# Antibody Fv design against phenylacetic acid degradation protein

The target is phenylacetic acid degradation protein from Oceanospirillaceae.

Target sequence: MCLTKDEVIKIFSEGFPGSKAVIEEVGDNWAVMRLPANTKHLRPGATVSGPAMMTLTDAVMWVAIIAQKGMQGFHSVTSSLSINFLNRPKHGDLIAKAEILKLGKRLVVGEVRLYSEGDDTPVAFSTVTYAIPHIK

Starting Fv, numbered sequentially along each chain: VH: QVQLRESGPGLVKPSQTLSLTCTVSGDSVSREGNYWNWIRQRPGRGLEWIGYIDGNGHTYYNPSLRSRIAISLETAKNQLSLRLSSVSAADTAIYYCARDGVVVTGYDLEPGTPFWGQGTLVTVSS VL: DIQMTQSPSSLSASVGDRVTITCRASHNVDDEVNWYQQKPGKAPKLLIYAADTLQSGVPSRFSGSGSRTDFTLTISSLQPEDFAAYYCQQDLDDAQTFGQGTRLEIK

Here is the predicted structure of the unmutated complex.
């Protein structure tokens, strides 16, 4: 890994200002993030939205990339994101687990699995491709 | 000033392992943003990319040569190396090392200046 | 594997001529194409990166254009020192493929 978890946390706060997502773990070509539930405003039957799941998917992949590439990854952009919603999420925190499958100089490919906290059955699966832009 | 210099034996026998070293001055082989490449050129032929290693040790190799390549960093000596196993006459070439990448300055990135070594001829012959 | 097909393979021109060399990628490489010049007995020298961005210290008579699969290197007014071999290279994919080269000779 190019960066430690603490370094990645600092950089994430700059890259995703205002995000409520929390970096749980970072390893060689993988990362885990949590999106805390806002239980203060939840209504009965409310669950995490599709757009929120896509946002967390994007964030956890970005975090995994930064941990491996450092600041070269800071301006990386999502080239494609394909997500399959497999099961309805439960009330509570959402857990995203990213795994980098190809760590290239200009292209990074990975997959992300999303889980409701406490459940090992995924609620979503995604493939994600990031592009690292030229510096001109 | 950044300089790269290839070194190694000029003659290697068939079926042996070709070993080259690239010595770097004026920059660190482990610096974030650096990509260290090996490129070769057969006599009278074009350029062929062999592979790269980044400052963190991540490697990527030319698929046609992948099973025979090993690229590594020797950070303490500020060097990178190429090993090419099971050589034949087809591996006779001038071998270059080259840097590309970016320069990290805080949260900003700048284009890295590319540098090439002068090249070293390796002949594979009985 | 992305192949780079360069044309022409050789070219004769006079000082002052406008010269164009083309390169075609087998797959979309966006703008990730570099152009190199190589003089006999010397290492290649980068001229253009990202299809159209001039490397520092390279004369403004050199320019690049193109995107996706079709790329062009242009020398607007050929000088005596420009007689050399020219190579395109894609670096979108990690297996950074070179074209076969164009030898530019004085007429």
């Amino acid at each position: 890994m190019c960066l430690t978890k603490d370094e990645v946390i600092k950089i994430f706060s700059e890259g995703f200002p205002g995000s409520k997502a929390v970096i749980e773990e970072v390893g060689d070509n993988w990362a885990v993030m949590r999106l805390p539930a806002n239980t203060k405003h939840l209504r009965p039957g409310a669950t995490v939205s599709g757009p929120a799941m896509m946002t967390l998917t994007d964030a956890v992949m970005w975090v995994a990339i930064i941990a491996q590439k450092g600041m070269q990854g800071f301006h990386s952009v999502t080239s494609s994101l394909s997500i399959n919603f497999l099961n309805r999420p439960k009330h509570g925190d959402l857990i995203a687990k990213a795994e980098i499958l190809k760590l290239g100089k200009r292209l990074v490919v990975g997959e992300v699995r999303l889980y409701s906290e406490g459940d090992d059955t995924p609620v979503a699966f995604s493939t994600v491709t990031y592009a690292i832009p030229h510096i001109k | 000033q950044v300089q790269l210099r290839e070194s190694g034996p000029g003659l290697v026998k068939p079926s042996q392992t070709l070993s080259l070293t690239c010595t770097v001055s004026g920059d660190s082989v482990s610096r974030e943003g650096n990509y260290w490449n090996w490129i070769r050129q057969r006599p009278g032929r074009g350029l062929e990319w062999i592979g790269y290693i980044d400052g963190n040790g991540h490697t990527y190799y030319n698929p046609s040569l992948r099973s025979r390549i090993a690229i590594s960093l020797e950070t303490a000596k500020n060097q990178l190396s190429l090993r090419l196993s099971s050589v034949s006459a087809a591996d006779t070439a001038i071998y270059y090392c080259a840097r590309d990448g970016v320069v990290v300055t805080g949260y900003d990135l700048e284009p890295g200046t590319p540098f090439w070594g002068q090249g070293t001829l390796v002949t594979v012959s009985s | 594997d992305i192949q780079m097909t360069q044309s022409p393979s050789s070219l004769s021109a006079s000082v002052g001529d406008r010269v164009t060399i083309t390169c075609r990628a087998s797959h979309n490489v966006d703008d990730e194409v570099n152009w190199y010049q190589q003089k006999p007995g010397k290492a290649p020298k980068l001229l253009i990166y990202a299809a159209d961005t001039l490397q520092s210290g390279v004369p403004s008579r050199f320019s690049g254009s193109g995107s996706r699969t079709d790329f062009t290197l242009t020398i607007s007014s050929l000088q005596p020192e420009d007689f050399a071999a020219y190579y395109c290279q894609q670096d979108l994919d990690d297996a950074q493929t070179f074209g076969q080269g164009t030898r530019l000779e004085i007429k």

All structures and binding effects here, however plausible, are computed rather than measured.

## 1. Heavy-chain Gly106Arg

Gly106, in CDR-H3, only grazes target Met71. The mutant is a far poorer predicted binder than the starting design, which remains the incumbent. No reliable complex emerges. A long, charged side chain may be hard to fit here, or the loop may need glycine's flexibility.

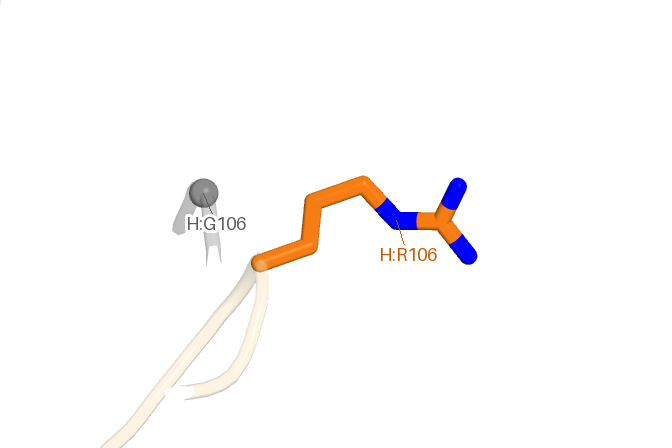
Heavy-chain Gly106Arg, with the old side chain in gray and the new in orange; target residues, blue in these close-ups, are too distant to appear. The close-ups each come from a single predicted structure, whose polar contacts are dashed; the text counts only contacts that most of the models share.

## 2. Heavy-chain Tyr35Phe; light-chain Thr53Ile and Asp93Ser

Tyr35, in CDR-H1, hydrogen-bonds to target Lys69 and Gln72 and lies against Gln72 and Lys105. Thr53 and Asp93 make marginal contact with target Lys136 and Lys102, respectively. The predicted effect is strongly negative, and the incumbent stays. The binding mode becomes uncertain. Removing the tyrosine's hydrogen-bonding hydroxyl is a likely cause, although the light-chain mutations could contribute.

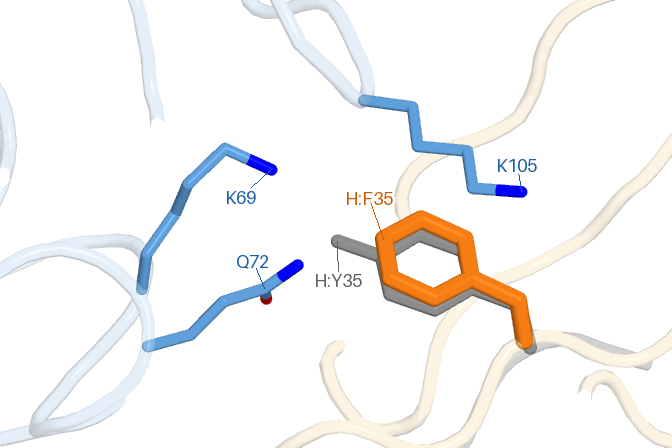
Heavy-chain Tyr35Phe with target Lys69, Gln72 and Lys105.

## 3. Heavy-chain His58Asn and Val104Ile; light-chain Gln96Glu

His58, in CDR-H2, rests on target Leu103, and Val104, in CDR-H3, on Met71. Gln96, in CDR-L3, just reaches target Lys105. Together the mutations give a much poorer predicted binder, and none is kept. The mutant has no dependable placement on the target. Glutamate near a lysine looks attractive on paper, and the contacts do not explain the loss.

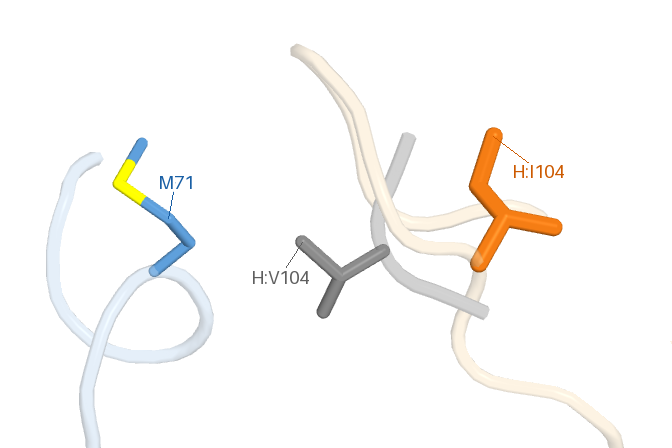
Heavy-chain Val104Ile, overlaid on the earlier design's pose, with target Met71.

## 4. Heavy-chain Glu32Ser and His58Asn; light-chain Glu32Tyr and Gln96Glu

Heavy-chain Glu32 touches target Gly70 and hydrogen-bonds to the Met71 backbone. Light-chain Glu32 forms a salt bridge with target Arg106 and both hydrogen-bonds to and leans on His134. His58 and Gln96 sit by target Leu103 and Lys105 as before.

The predicted effect is large and negative, leaving the incumbent unchanged. No convincing complex forms. Losing both glutamates' polar contacts could matter, but so could His58Asn or Gln96Glu, which mutant 3 also carries.

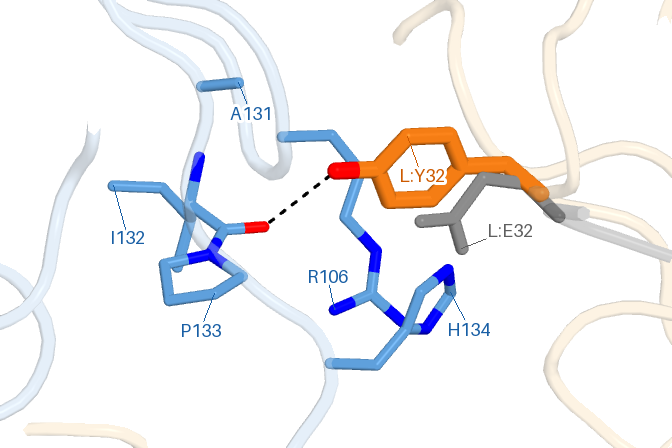
Light-chain Glu32Tyr with target Arg106, Ala131, Ile132, Pro133 and His134.

## 5. Heavy-chain Glu110Ile and Pro111Gly; light-chain Asp31Gln and Asp91Thr

In CDR-H3, Glu110 brushes target Ile135 and Pro111 packs against it. Asp31 pairs with target Lys136, while Asp91 lightly touches Arg106. This mutant is a far poorer predicted binder and is dropped. Its position on the target is unresolved. Removing three acids facing a basic surface, along with a loop-stiffening proline, plausibly costs both attraction and shape.

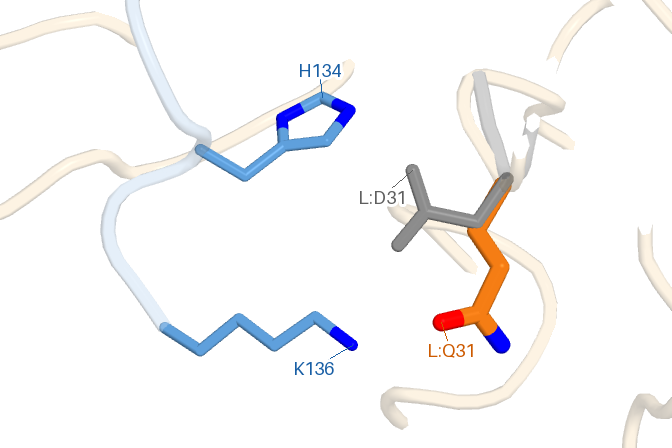
Light-chain Asp31Gln, overlaid on the earlier design's pose, with target His134 and Lys136.

## 6. Heavy-chain Val103Ile

Val103, in CDR-H3, has no persistent contact with the target. The predicted effect is positive, and the mutant becomes the incumbent. Ile103 makes no steady contact either, but heavy-chain Leu109 now reaches target His75. The extra methylene may help indirectly by adjusting how the loop sits.

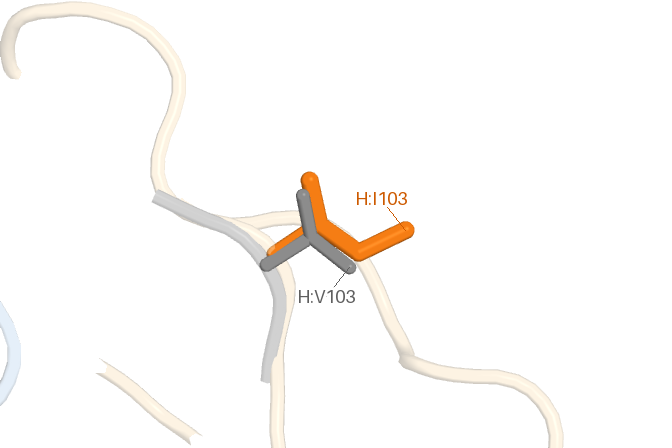
Heavy-chain Val103Ile, with no target residue close enough to draw.

## 7. Heavy-chain Arg31Ser, His58Asn and Tyr60Asp; light-chain Glu32Tyr

Arg31 and Tyr60 make no lasting target contacts. His58 lies on target Leu103, and light-chain Glu32 engages Arg106 and His134. The result is a better predicted binder, and all four mutations carry forward.

Asp60 forms a salt bridge with target Lys102, though heavy-chain Arg66 now brings a like charge near that lysine. Asn58 keeps the Leu103 contact and hydrogen-bonds to target Gln68, including its backbone. Tyr32 trades the salt bridge for packing against target Arg106 and His134 and a hydrogen bond to the Ile132 backbone. Ser31 stays out of contact. Elsewhere, light-chain Leu92 gains target Leu107, while light-chain Tyr49 loses Lys136.

The new charge pair and aromatic packing probably help, but neither is isolated. His58Asn and Glu32Tyr are evidently tolerated here, shifting suspicion in mutant 4 toward Gln96Glu or heavy-chain Glu32Ser.

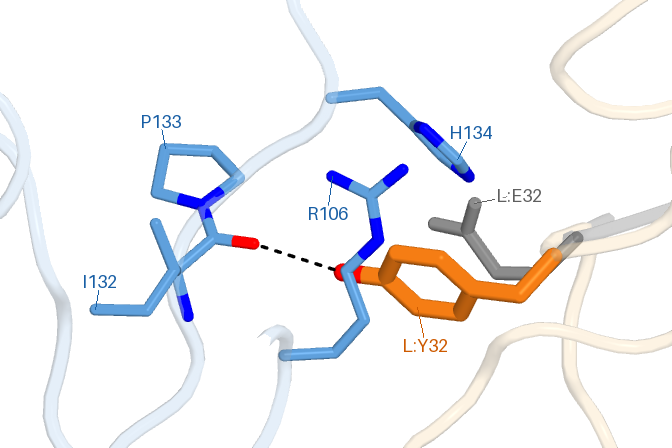
Light-chain Glu32Tyr with target Arg106, Ile132, Pro133 and His134.

## 8. Heavy-chain Val104Ile; light-chain Val33Leu

Val104 sits against target Met71, whereas Val33, in CDR-L1, has no steady target contact. The pair has a positive predicted effect and joins the incumbent.

Ile104 retains Met71, and Leu33 remains out of contact. Heavy-chain Glu32 picks up target Cys2, but heavy-chain Val102 loses Gln72 and light-chain Asp31 loses its salt bridge to Lys136. Isoleucine may fit the nonpolar methionine better, or Leu33 may support its loop. Gln96Glu is now the only mutation from mutant 3 absent from an improved design, making it the main suspect there, although the backgrounds differ.

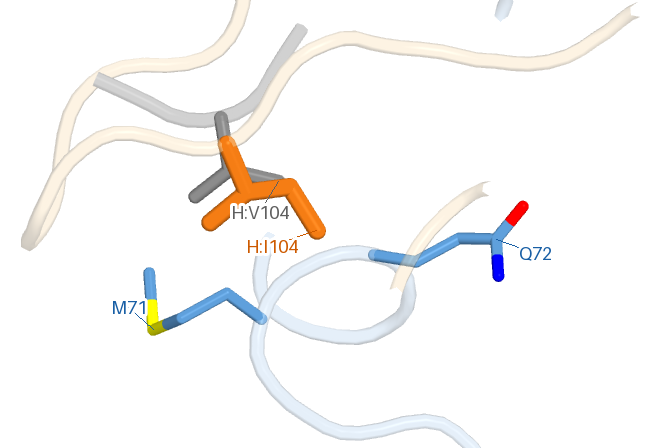
Heavy-chain Val104Ile with target Met71 and Gln72.

## 9. Light-chain Val29Ile

Val29, in CDR-L1, does not consistently touch the target. The mutant is a poorer predicted binder, so valine stays. Ile29 also makes no steady contact, yet the interface shifts. Heavy-chain Tyr107 gains target Phe74 and His75, and heavy-chain Glu32 moves its packing from Cys2 to Met71. Heavy-chain Leu109 loses target Met71, and light-chain Asp91 loses a salt bridge to Lys105. Added bulk within the loop may displace the Fv, with the losses outweighing the gains.

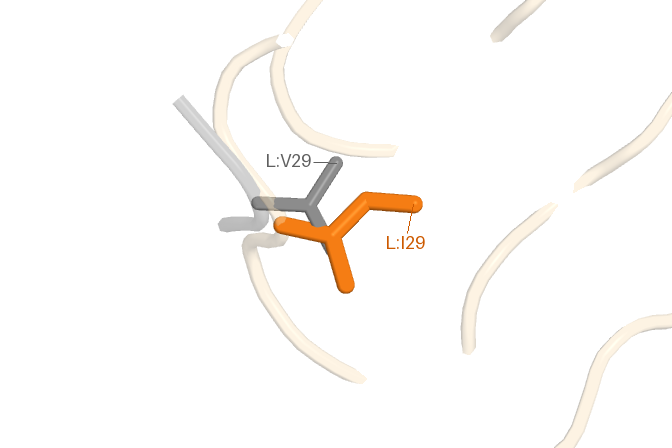
Light-chain Val29Ile, with no target residue near enough to show.

## 10. Heavy-chain Val102Ser; light-chain Tyr32Leu and Asp94Glu

Val102 contacts target Ile135. Tyr32 lies against target Arg106 and His134 and hydrogen-bonds to the Ile132 backbone, while Asp94 pairs with Lys102. The predicted effect is sharply negative, and the incumbent holds. No trustworthy arrangement is found. Each mutation could do harm: serine weakens a nonpolar contact, leucine lacks the ring and hydroxyl, and glutamate lengthens an acid already in place.

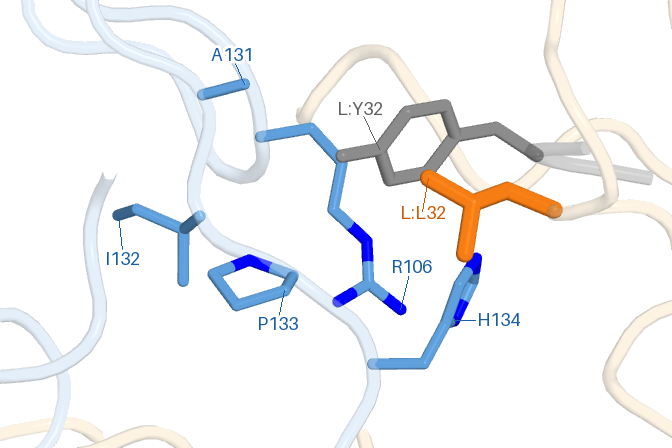
Light-chain Tyr32Leu, overlaid on the earlier design's pose, with target Arg106, Ala131, Ile132, Pro133 and His134.

## 11. Heavy-chain Gly33Ser, Gly106Pro and Leu109Ile

Gly33 and Gly106 skim target Gln72 and Met71, respectively, and Leu109 spans Met71 and Ile135. These mutations yield a much poorer predicted binder and are discarded. The modelled complex is unreliable. With arginine and proline at 106 both appearing in large losses, that position may need glycine's small size or flexibility, though the other two mutations cloud the inference.

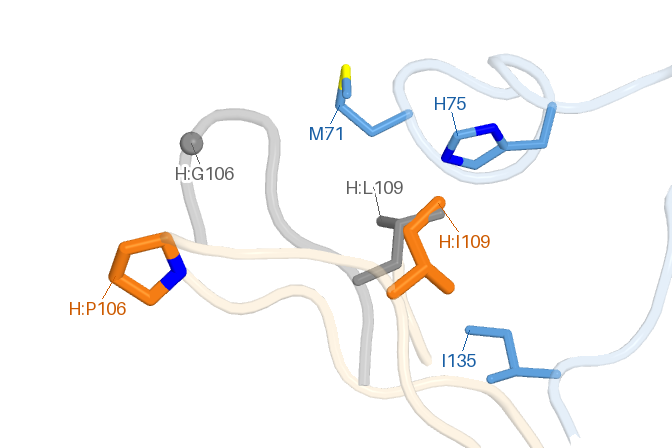
Heavy-chain Leu109Ile and Gly106Pro with target Met71, His75 and Ile135.

## 12. Heavy-chain Gly33Ala, Tyr52Ser, Asn58Ser and Leu109Tyr

Tyr52, in CDR-H2, lies along target Lys105 and hydrogen-bonds to its backbone. Asn58 touches target Leu103, Gly33 grazes Gln72, and Leu109 contacts Met71 and Ile135. The predicted effect is heavily negative, so nothing carries forward. The mutant has no well-defined binding mode. Ser52 is probably too short to replace the tyrosine, and Tyr109 may crowd its site. Mutant 11 also alters Gly33 and Leu109, so their roles cannot be separated.

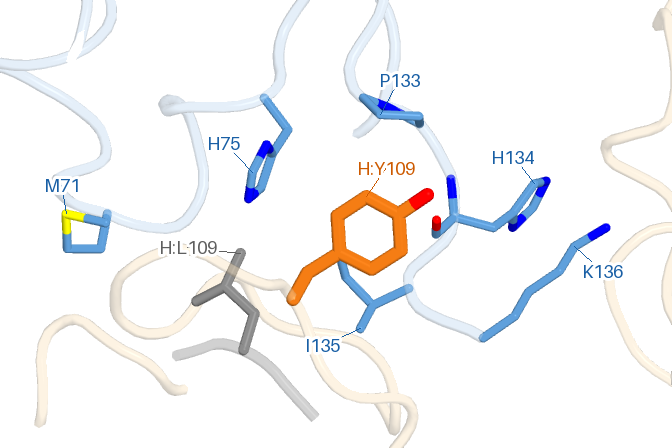
Heavy-chain Leu109Tyr, overlaid on the earlier design's pose, with target Met71, His75, Pro133, His134, Ile135 and Lys136.

## 13. Heavy-chain Asn34Leu, Thr59Lys and Asp108Thr

These residues lie in CDR-H1, CDR-H2 and CDR-H3, respectively, and none holds a steady target contact. The mutant is a better predicted binder and takes over as the incumbent.

The replacements also stay out of contact. In the light chain, Tyr32 gains target Pro133, Tyr49 gains His134, and a hydrogen bond to His134 passes from Asp31 to Asp91. Asp91 gives up its salt bridge to target Lys105, and heavy-chain Asn58 leaves Leu103. The benefit seems indirect, perhaps through better seating of the light chain, and cannot be assigned to one mutation.

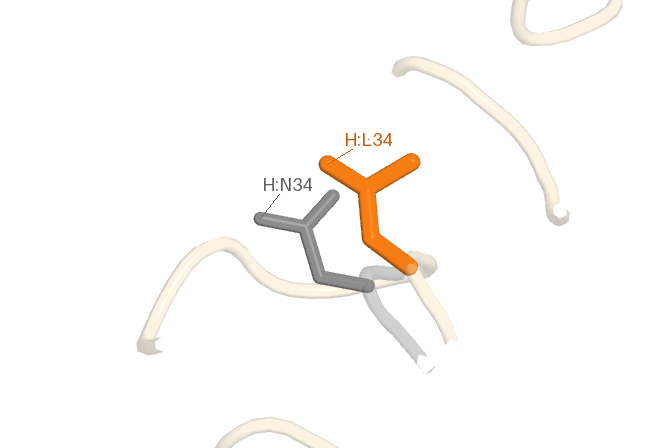
Heavy-chain Asn34Leu, with no target residue within drawing range.

## 14. Light-chain Asp91Gln

Asp91, in CDR-L3, now forms a salt bridge with target Arg106 and a hydrogen bond with His134. Glutamine gives a far poorer predicted binder, and aspartate is retained. No credible complex remains. This single mutation suggests that the site needs a short, negatively charged side chain, consistent with the loss in mutant 5, which includes Asp91Thr.

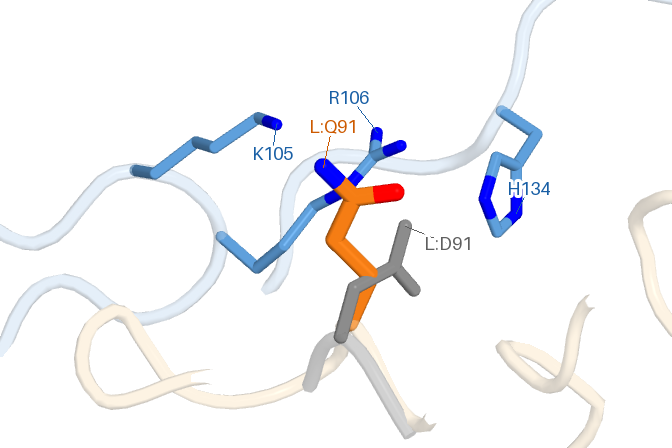
Light-chain Asp91Gln, overlaid on the earlier design's pose, with target Lys105, Arg106 and His134.

## The final design

Mutant 13 is the best overall, a far better predicted binder than the start, with a confidently modelled interface. It carries heavy-chain Arg31Ser, Asn34Leu, His58Asn, Thr59Lys, Tyr60Asp, Val103Ile, Val104Ile and Asp108Thr, plus light-chain Glu32Tyr and Val33Leu.

Final sequence: VH: QVQLRESGPGLVKPSQTLSLTCTVSGDSVSSEGLYWNWIRQRPGRGLEWIGYIDGNGNKDYNPSLRSRIAISLETAKNQLSLRLSSVSAADTAIYYCARDGVIITGYTLEPGTPFWGQGTLVTVSS VL: DIQMTQSPSSLSASVGDRVTITCRASHNVDDYLNWYQQKPGKAPKLLIYAADTLQSGVPSRFSGSGSRTDFTLTISSLQPEDFAAYYCQQDLDDAQTFGQGTRLEIK

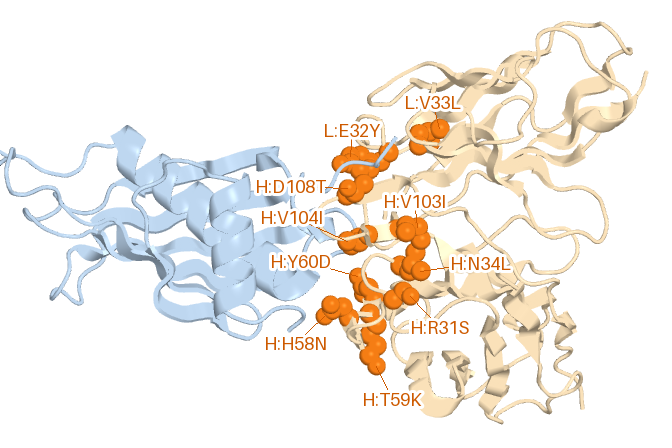
The whole final complex, with the target in pale blue, the binder in pale orange and side chains that differ from the start as orange spheres.

## What the target wants

The predictions favor aspartates facing the target's basic residues: heavy-chain Asp60 and light-chain Asp94 at Lys102, heavy-chain Asp100 at Lys105, light-chain Asp91 at Arg106, and light-chain Asp52 at Lys136. Only Asp91 is tested alone.

They also favor tyrosines that both pack and hydrogen-bond: heavy-chain Tyr35 at target Lys69 and Gln72, heavy-chain Tyr52 at Lys105, and light-chain Tyr32 at Arg106 and Ile132 through His134. Target Met71 and Ile135 suit nonpolar packing, supplied by heavy-chain Val102, Ile104, Tyr107, Leu109 and Pro111.

The clearest mutations to avoid are heavy-chain Gly106Arg and light-chain Asp91Gln and Val29Ile. Evidence from combined mutants also argues against replacing the contacting tyrosines, heavy-chain Gly33 or Leu109, or adding an acid at light-chain 96. Positions without direct contacts deserve attention too, since changes there, such as heavy-chain Val103Ile, can improve predicted binding.